# Nanobody swaps against a Deinococcus Excalibur domain protein

This site asks a binder to cover exposed aromatic and aliphatic side chains, many of them on loops, while accommodating arginine, lysine and acidic residues close by. Burying the nonpolar surface is generally favorable, but any charge buried with it needs a partner. The target is an Excalibur calcium-binding domain-containing protein from Deinococcus, possibly just one domain of it, and the binder is a nanobody.

Target sequence: MHRLIRPLLPLLLCGAAHATPAWVMPVTKLYPVPNQTSAPVRTLNARTALNLNRCYALWCDVQFGATRGWILRAAVNTTGDCRRLVPLGLKDLRRTEAAYHTSRDPNRNGVACEPMDRPLLGR

Starting nanobody: QVQLVESGGGLVRTGGSLRLSCAASGSDLSNSVFKWYRQAPGLQREWIATIISSDLTFYASSVEGRFTGSRENEETVYLYLNNLEPEDTAVYYCEVELYATYGDYWGQGTQVTVSS

This is the structural model for those sequences.
Amino acid sequence: MHRLIRPLLPLLLCGAAHATPAWVMPVTKLYPVPNQTSAPVRTLNARTALNLNRCYALWCDVQFGATRGWILRAAVNTTGDCRRLVPLGLKDLRRTEAAYHTSRDPNRNGVACEPMDRPLLGR
Amino acid sequence: QVQLVESGGGLVRTGGSLRLSCAASGSDLSNSVFKWYRQAPGLQREWIATIISSDLTFYASSVEGRFTGSRENEETVYLYLNNLEPEDTAVYYCEVELYATYGDYWGQGTQVTVSS
């Protein structure tokens, strides 16, 4: 705070930590834990907007209104390219996943956003 | 692909404790999710815990407060079983979920037996 004082009020509003605008493509269940046998908190309509924190394996940690919960990764999409998606855990995306798009699969092998931090290149 | 080994099971008296271990080997376990299940004779396999990290763990109501999971690193998780009762007798299984393959990988299980 010493040198760069205040003009950051808009940044504080824009800098809501870890919130990434996202949506579900299909009708999707929201779970309190990342486990499909648990009772869902609610069902989200197709194309419902929510905030994405991060995905782990097949699960995404999300915020829907006041509710924090878990949805299957296959249902989630967001804006941006693989530079945005990979840090969110949206990598190695199959064609059946909501976040798959050919613009994210430049070598067209059916797997979008292969790990770009691997020395072997995937793509 | 991924190999899983559970260990730490055994025979213990009611009220006792055990530490189960699950060691996974293979490449690319970043962002993986570990789960623990158990299966008692004649019953369906029951989900009991999900471990993403030591700070991000989830439990079935049947074990919450008695069982605690932790993750030492990308390859190893523990399940601490406390205040064991005879109804906790089961084979305990570790599963790892990977986003890269969408595959579920299971170990062979470790037997926990709680005597009165």
């Amino acid at each position: 705070m010493h040198r760069l004082i205040r003009p950051l009020l808009p940044l504080l509003l824009c800098g809501a930590a870890h919130a990434t605008p996202a949506w579900v493509m299909p009708v999707t269940k929201l779970y309190p834990v990342p486990n499909q046998t648990s009772a869902p908190v609610r069902t989200l309509n197709a194309r419902t907007a929510l905030n994405l924190n991060r995905c782990y394996a097949l699960w995404c940690d999300v915020q829907f209104g006041a509710t924090r919960g878990w949805i299957l990764r296959a249902a989630v999409n967001t804006t941006g390219d693989c530079r945005r998606l990979v840090p969110l855990g949206l990598k190695d995306l199959r064609r059946t996943e909501a976040a798959y798009h050919t613009s994210r699969d430049p070598n067209r092998n059916g797997v979008a956003c292969e790990p770009m931090d691997r020395p072997l290149l995937g793509r | 692909q991924v190999q899983l080994v559970e260990s730490g099971g055994g025979l213990v008296r009611t009220g006792g404790s055990l530490r189960l271990s699950c060691a996974a080997s293979g490449s690319d376990l970043s962002n993986s999710v570990f789960k623990w299940y158990r299966q008692a004779p004649g019953l369906q396999r029951e989900w009991i815990a999900t471990i993403i990290s030591s700070d991000l763990t989830f439990y079935a109501s049947s074990v919450e407060g008695r069982f605690t999971g932790s993750r030492e690193n990308e390859e190893t998780v523990y399940l601490y079983l406390n205040n064991l009762e005879p109804e906790d007798t089961a084979v305990y299984y570790c599963e790892v979920e990977l986003y890269a393959t969408y595959g579920d990988y299971w170990g062979q299980g470790t037997q926990v037996t709680v005597s009165s």

All structures and outcomes here are predictions from modeled interfaces, not measurements. Residues are numbered sequentially along each chain, without an antibody numbering scheme. Every swap is in the binder, and each mutant is built on and compared with the current lead, initially the starting nanobody.

## F58Y

F58Y ranks lower than the starting design. In CDR2, binder F58 rests against target V33, P34 and W70, and with tyrosine the complex cannot be placed reliably. The added hydroxyl may be hard to accommodate in this nonpolar patch.

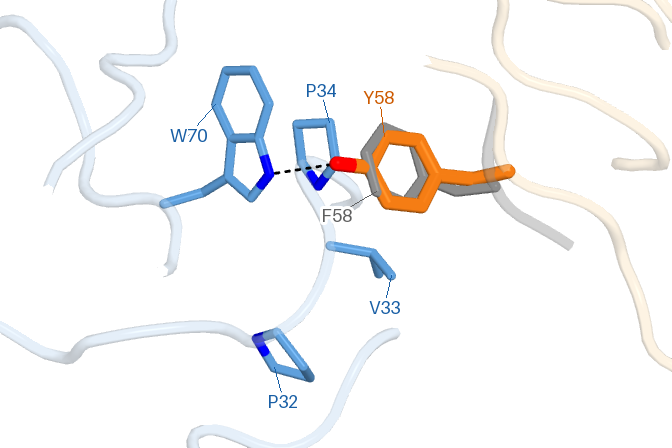
F58Y near target V33, P34 and W70, with the old side chain gray, the new one orange and target residues blue. Throughout, dashed lines are the polar contacts of just the one model drawn; the discussion ignores those that don't recur across predictions.

## Y102N

Y102N comes out behind in the prediction. The CDR3 tyrosine lies against target L58 and R94 and hydrogen-bonds to target E97. Asparagine yields no dependable pose, perhaps because a small, polar amide covers this surface poorly.

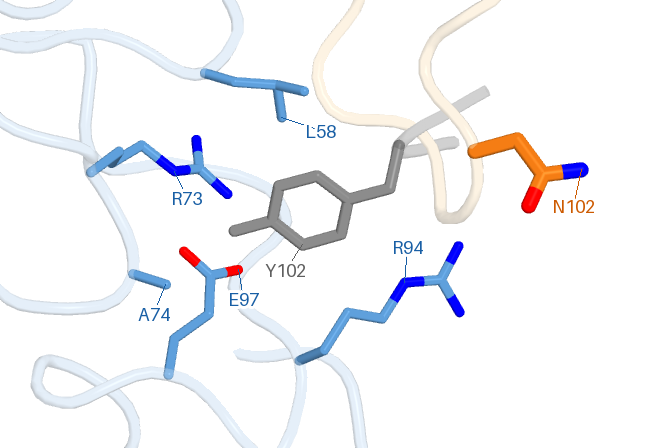
Y102N laid onto the earlier design's pose, with target L58, R94 and E97.

## N31D + Y99G

With N31D + Y99G, predicted affinity increases, and this mutant becomes the current lead. In CDR1, binder N31 hydrogen-bonds to target R54. Aspartate instead forms salt bridges with target R54 and K91, keeping the backbone hydrogen bond to target A57.

In CDR3, glycine gives up the tyrosine's packing against target A57, R73 and K91 and only grazes A57 and L58. The pose shifts, and binder T101 and Y102 gain hydrogen bonds to target D92. Charge pairing or reduced bulk could be responsible, since neither swap is tested alone.

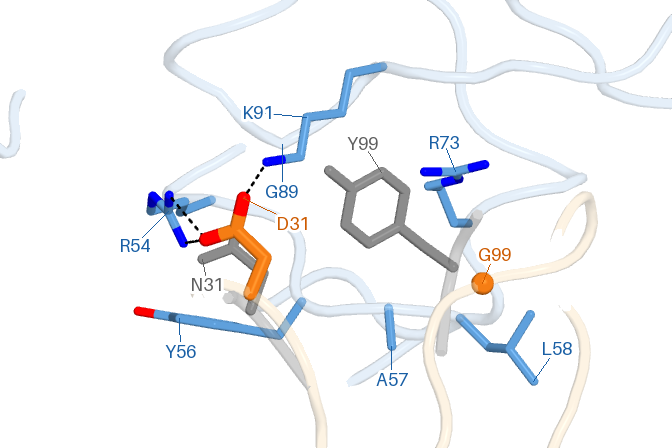
N31D + Y99G with target R54, A57, R73 and K91.

## T101M

T101M is predicted to be neutral and is not kept. Threonine in CDR3 hydrogen-bonds to the backbone of target D92 and touches target R94 and V111. Methionine retains only V111, and binder Y102 also loses D92, suggesting that these D92 contacts contribute little.

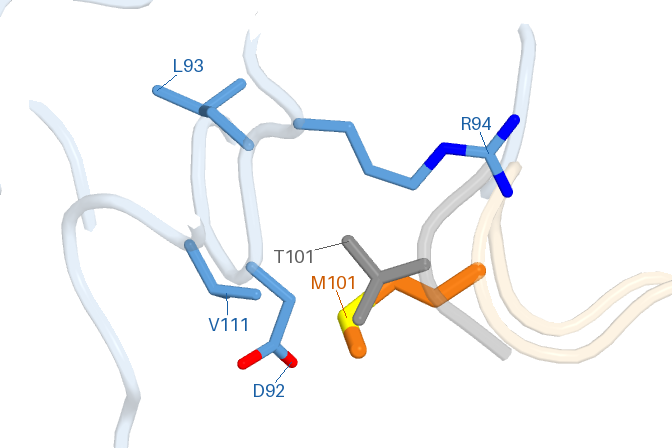
T101M with target D92, R94 and V111.

## Y102L

Y102L scores level with the current lead, which stays. The tyrosine here hydrogen-bonds to target D92 and lies against target L121, whereas leucine merely brushes target R94. Binder T101 loses its bond to D92 too. The ring appears dispensable in this pose.

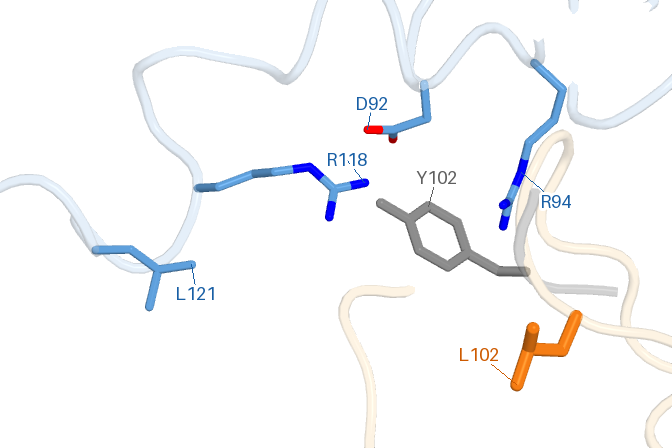
Y102L with target D92, R94 and L121.

## D28G

Predicted affinity is essentially unchanged by D28G, and the swap is dropped. This CDR1 aspartate only skims target R118, and glycine has no lasting contact, so there is probably little to lose. Binder L56 also parts from target W70, without evident cost.

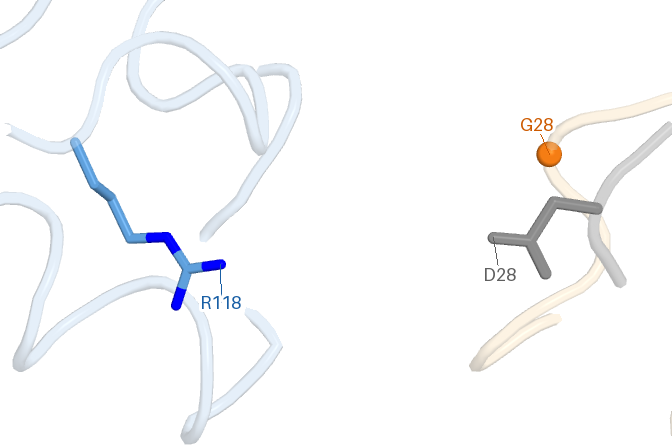
D28G near target R118.

## G103R

G103R ranks far higher and becomes the current lead. Neither glycine nor arginine at this CDR3 position touches the target consistently, but the pose shifts. Binder W47, in the framework, gains contact with target V33. Binder D31 loses its salt bridges, changes its hydrogen bonding to the target A57 backbone and ends up near the like charge of target D92.

These contacts do not explain so large a gain. Replacing a flexible glycine may alter the loop's preferred shape, or the added charge may act at a distance.

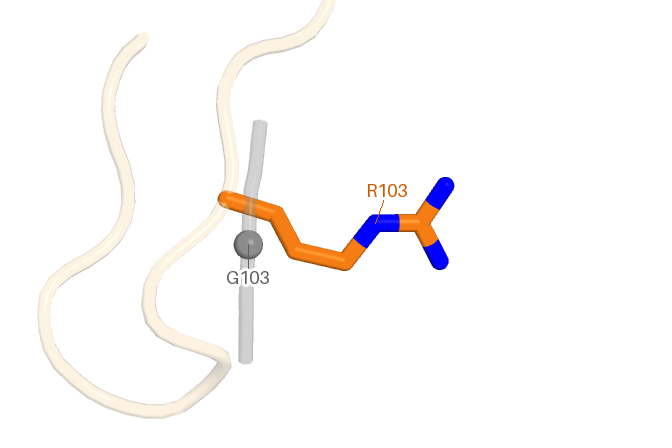
G103R, with no target residue close enough to be drawn.

## F58V + G99Y

F58V + G99Y scores far below the current lead, and no reliable pose emerges. Valine removes the ring that meets target V33, P34 and W70. Tyrosine restores bulk where glycine lightly touches target A57, L58, R73 and D92. Lost packing, crowding or both could account for the drop.

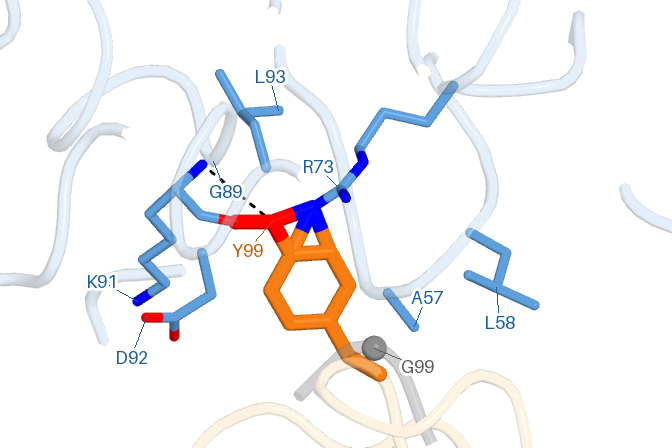
G99Y with target A57, L58, R73 and D92.

## S54D

S54D is predicted to be deleterious. Neither residue at this CDR2 position holds a contact with the target, so the effect seems indirect. Binder W47 loses target V33, while binder D31 regains its salt bridges to target R54 and K91. Recovering those bridges is evidently not enough to improve the ranking.

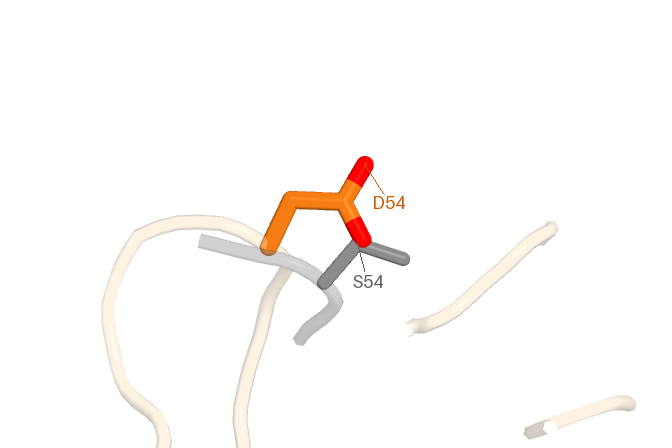
S54D, with no target residue close enough to be drawn.

## D104S

D104S comes out ahead in the prediction and is carried forward as the current lead. Neither side chain at this CDR3 position has a persistent target contact, so the contacts offer no explanation. Like G103R, the swap makes the loop more positive, which might influence its shape or its longer-range electrostatics.

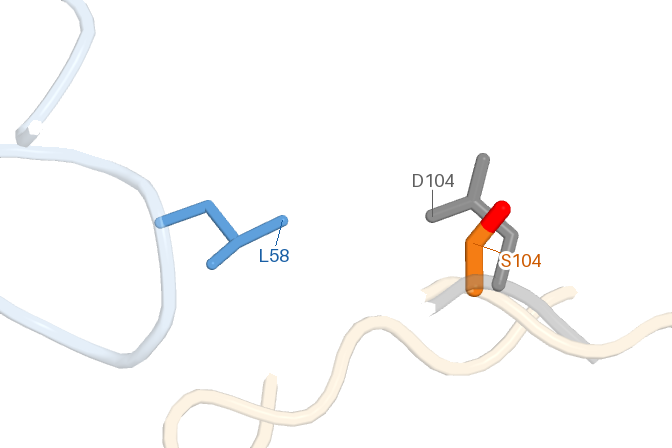
D104S near target L58.

## Y102T

Y102T ranks about even and is not adopted. Tyrosine now lies against target L58, R94 and E97, and threonine keeps L58 and R94. Binder E97 loses contact with target L58, and binder T101 loses its backbone bond to target R94. Threonine's methyl group may preserve enough nonpolar contact, which would fit leucine being tolerated and asparagine not, although those swaps are made on earlier leads.

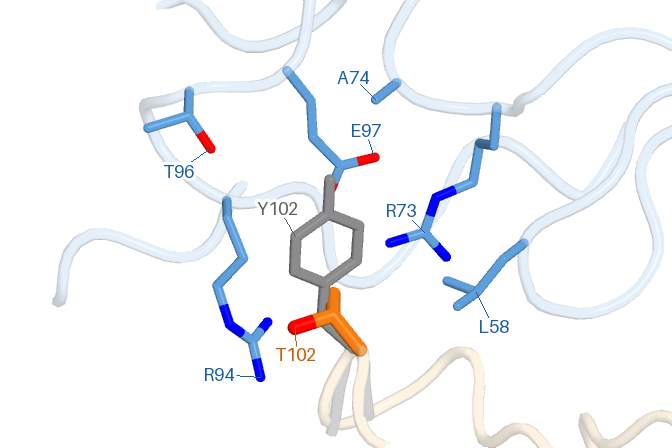
Y102T with target L58, R94 and E97.

## T50D

Predicted affinity decreases sharply with T50D. This CDR2 threonine sits against target P34 and hydrogen-bonds to its backbone, while the aspartate mutant cannot be modeled with confidence. A carboxylate cannot donate a hydrogen bond to a backbone carbonyl, and burying it beside proline is probably costly.

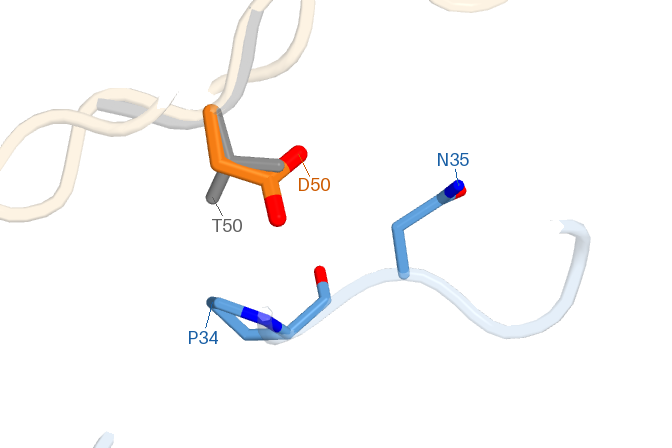
T50D laid onto the earlier design's pose, with target P34 and N35.

## Y102K

Y102K ranks lower. Lysine retains the tyrosine's contacts with target L58, R94 and E97 and adds a salt bridge to that glutamate. Binder T101 loses its backbone bond to target R94, but that also happens in the neutral Y102T. A likelier cost is placing a positive charge beside target R94 and the nonpolar L58.

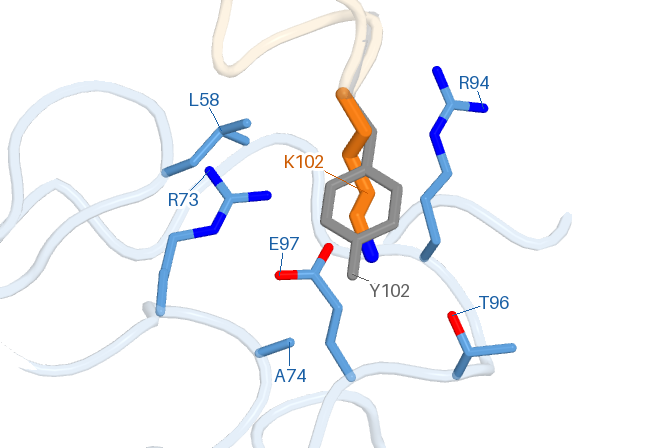
Y102K with target L58, R94 and E97.

## L56Y + G99T

L56Y + G99T comes out far behind in the prediction. In CDR2, leucine touches target Y56; the new tyrosine keeps that contact, reaches target W70 and hydrogen-bonds to target D61 and R68. Threonine at binder 99 trades glycine's backbone bond to target R73 for contact with target A57 and a hydrogen bond to target D92.

Binder D31 regains its bridge to target K91, but binder T50 loses its bond to target P34. The new contacts may come at the price of the overall fit, though neither swap can be blamed alone.

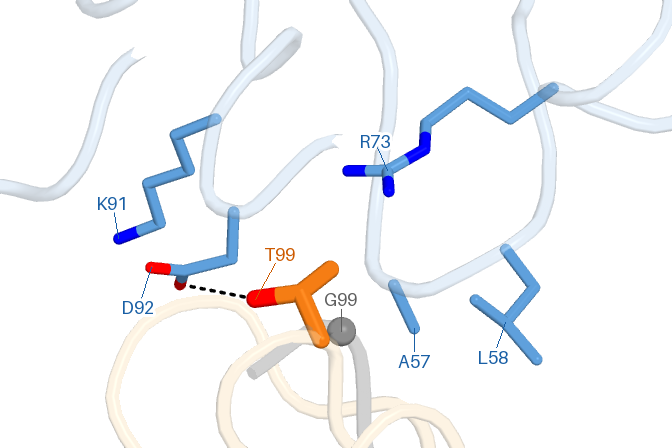
G99T with target A57, R73 and D92.

## F58L

F58L is predicted to be strongly deleterious. The phenylalanine's contacts with target V33, P34 and W70 give way to an unresolved pose. Leucine is also hydrophobic, so together with F58Y this suggests that the patch favors a flat ring without a polar tip.

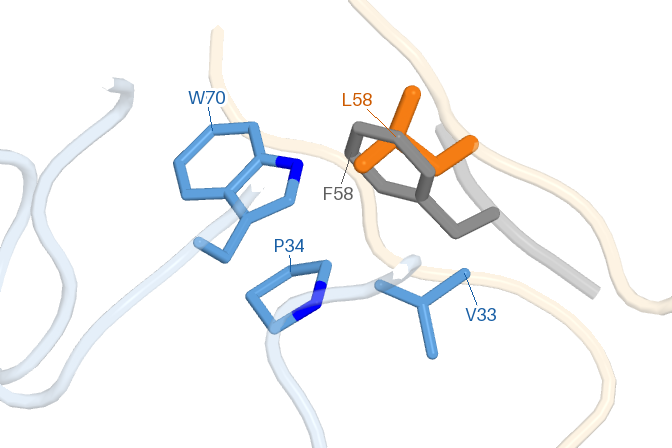
F58L with target V33, P34 and W70.

## D28I + G99S

D28I + G99S scores below the current lead. Isoleucine loses the aspartate's faint contact with target R118. Serine replaces glycine's backbone bond to target R73 with hydrogen bonds to target R73, D92 and the K91 backbone, and binder D31 recovers its salt bridges.

Because D28G is neutral and every mutant that replaces G99 falls behind, serine is the likelier cause. An exposed isoleucine could carry its own cost, however.

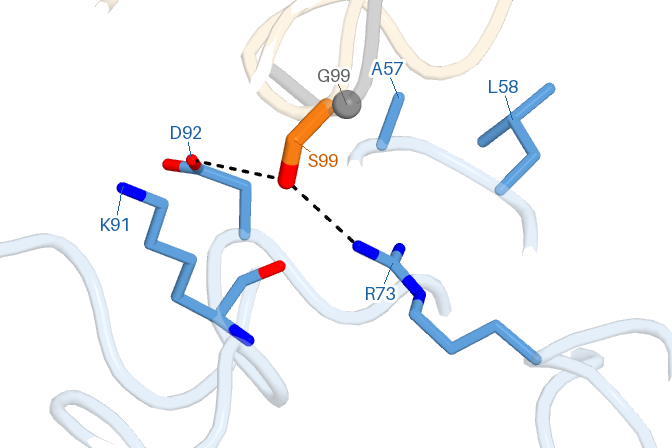
G99S with target R73, K91 and D92.

## S30Y + D31T

For S30Y + D31T, predicted affinity decreases. In CDR1, tyrosine hydrogen-bonds to target D92, where serine has no regular contact. Threonine touches target A57 and K91 and removes the like charge near D92, but lacks the aspartate's hydrogen bond to the A57 backbone. Binder Y102 gains contact with target A74. The lost bond may outweigh these additions, although the swaps are not separated.

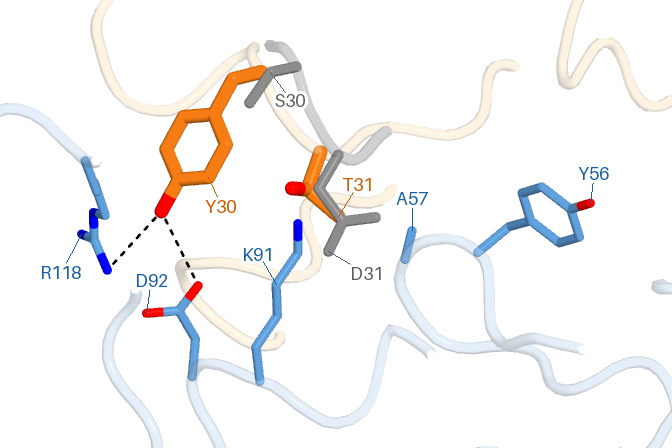
S30Y + D31T with target A57, K91 and D92.

## S30G

S30G makes no appreciable difference to the prediction and is not kept. Neither serine nor glycine engages the target steadily, consistent with a position outside the interface.

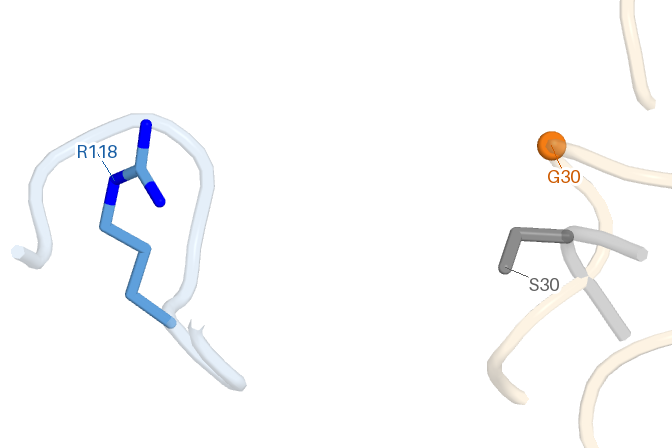
S30G near target R118.

## Final design

The best design overall carries N31D + Y99G + G103R + D104S. It ranks far higher than the starting nanobody, and its interface is predicted with confidence.

Final sequence: QVQLVESGGGLVRTGGSLRLSCAASGSDLSDSVFKWYRQAPGLQREWIATIISSDLTFYASSVEGRFTGSRENEETVYLYLNNLEPEDTAVYYCEVELGATYRSYWGQGTQVTVSS

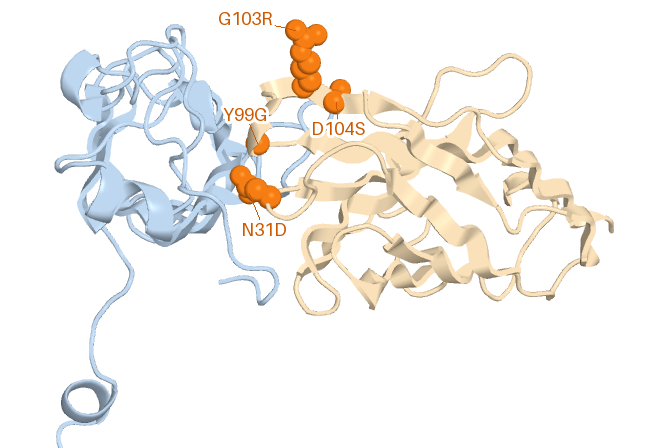
The final complex, with the target pale blue, the binder pale orange and side chains that differ from the start as orange spheres.

## What the target wants from a binder

The predictions favor a close, mostly nonpolar fit over target V33, P34, Y56 and W70. Binder F58 and T50 are the clearest requirements: an unsubstituted aromatic ring at 58 and a small, uncharged hydrogen-bond donor at 50. Binder V33, W47, I52 and L56 supply the surrounding packing, and binder K35 bonds to the target P34 backbone, though none of these is varied alone.

Along CDR3, the backbone of binder 99 to 101 bonds to target R73 and R94, while binder E97 touches target L58 and hydrogen-bonds to target W59. Glycine is favored at 99 and aspartate at 31, though the evidence for both comes from paired swaps. Binder 102 accepts tyrosine, leucine or threonine, suggesting an uncharged side chain with some nonpolar surface. Arginine at 103 and serine at 104 are favored despite lacking steady target contacts.

The predictions argue against aspartate at binder 50 or 54, tyrosine or leucine at 58, asparagine or lysine at 102, and probably any side chain at 99. Extra salt bridges and hydrogen bonds are a poor guide here, since several mutants gain them and still rank lower.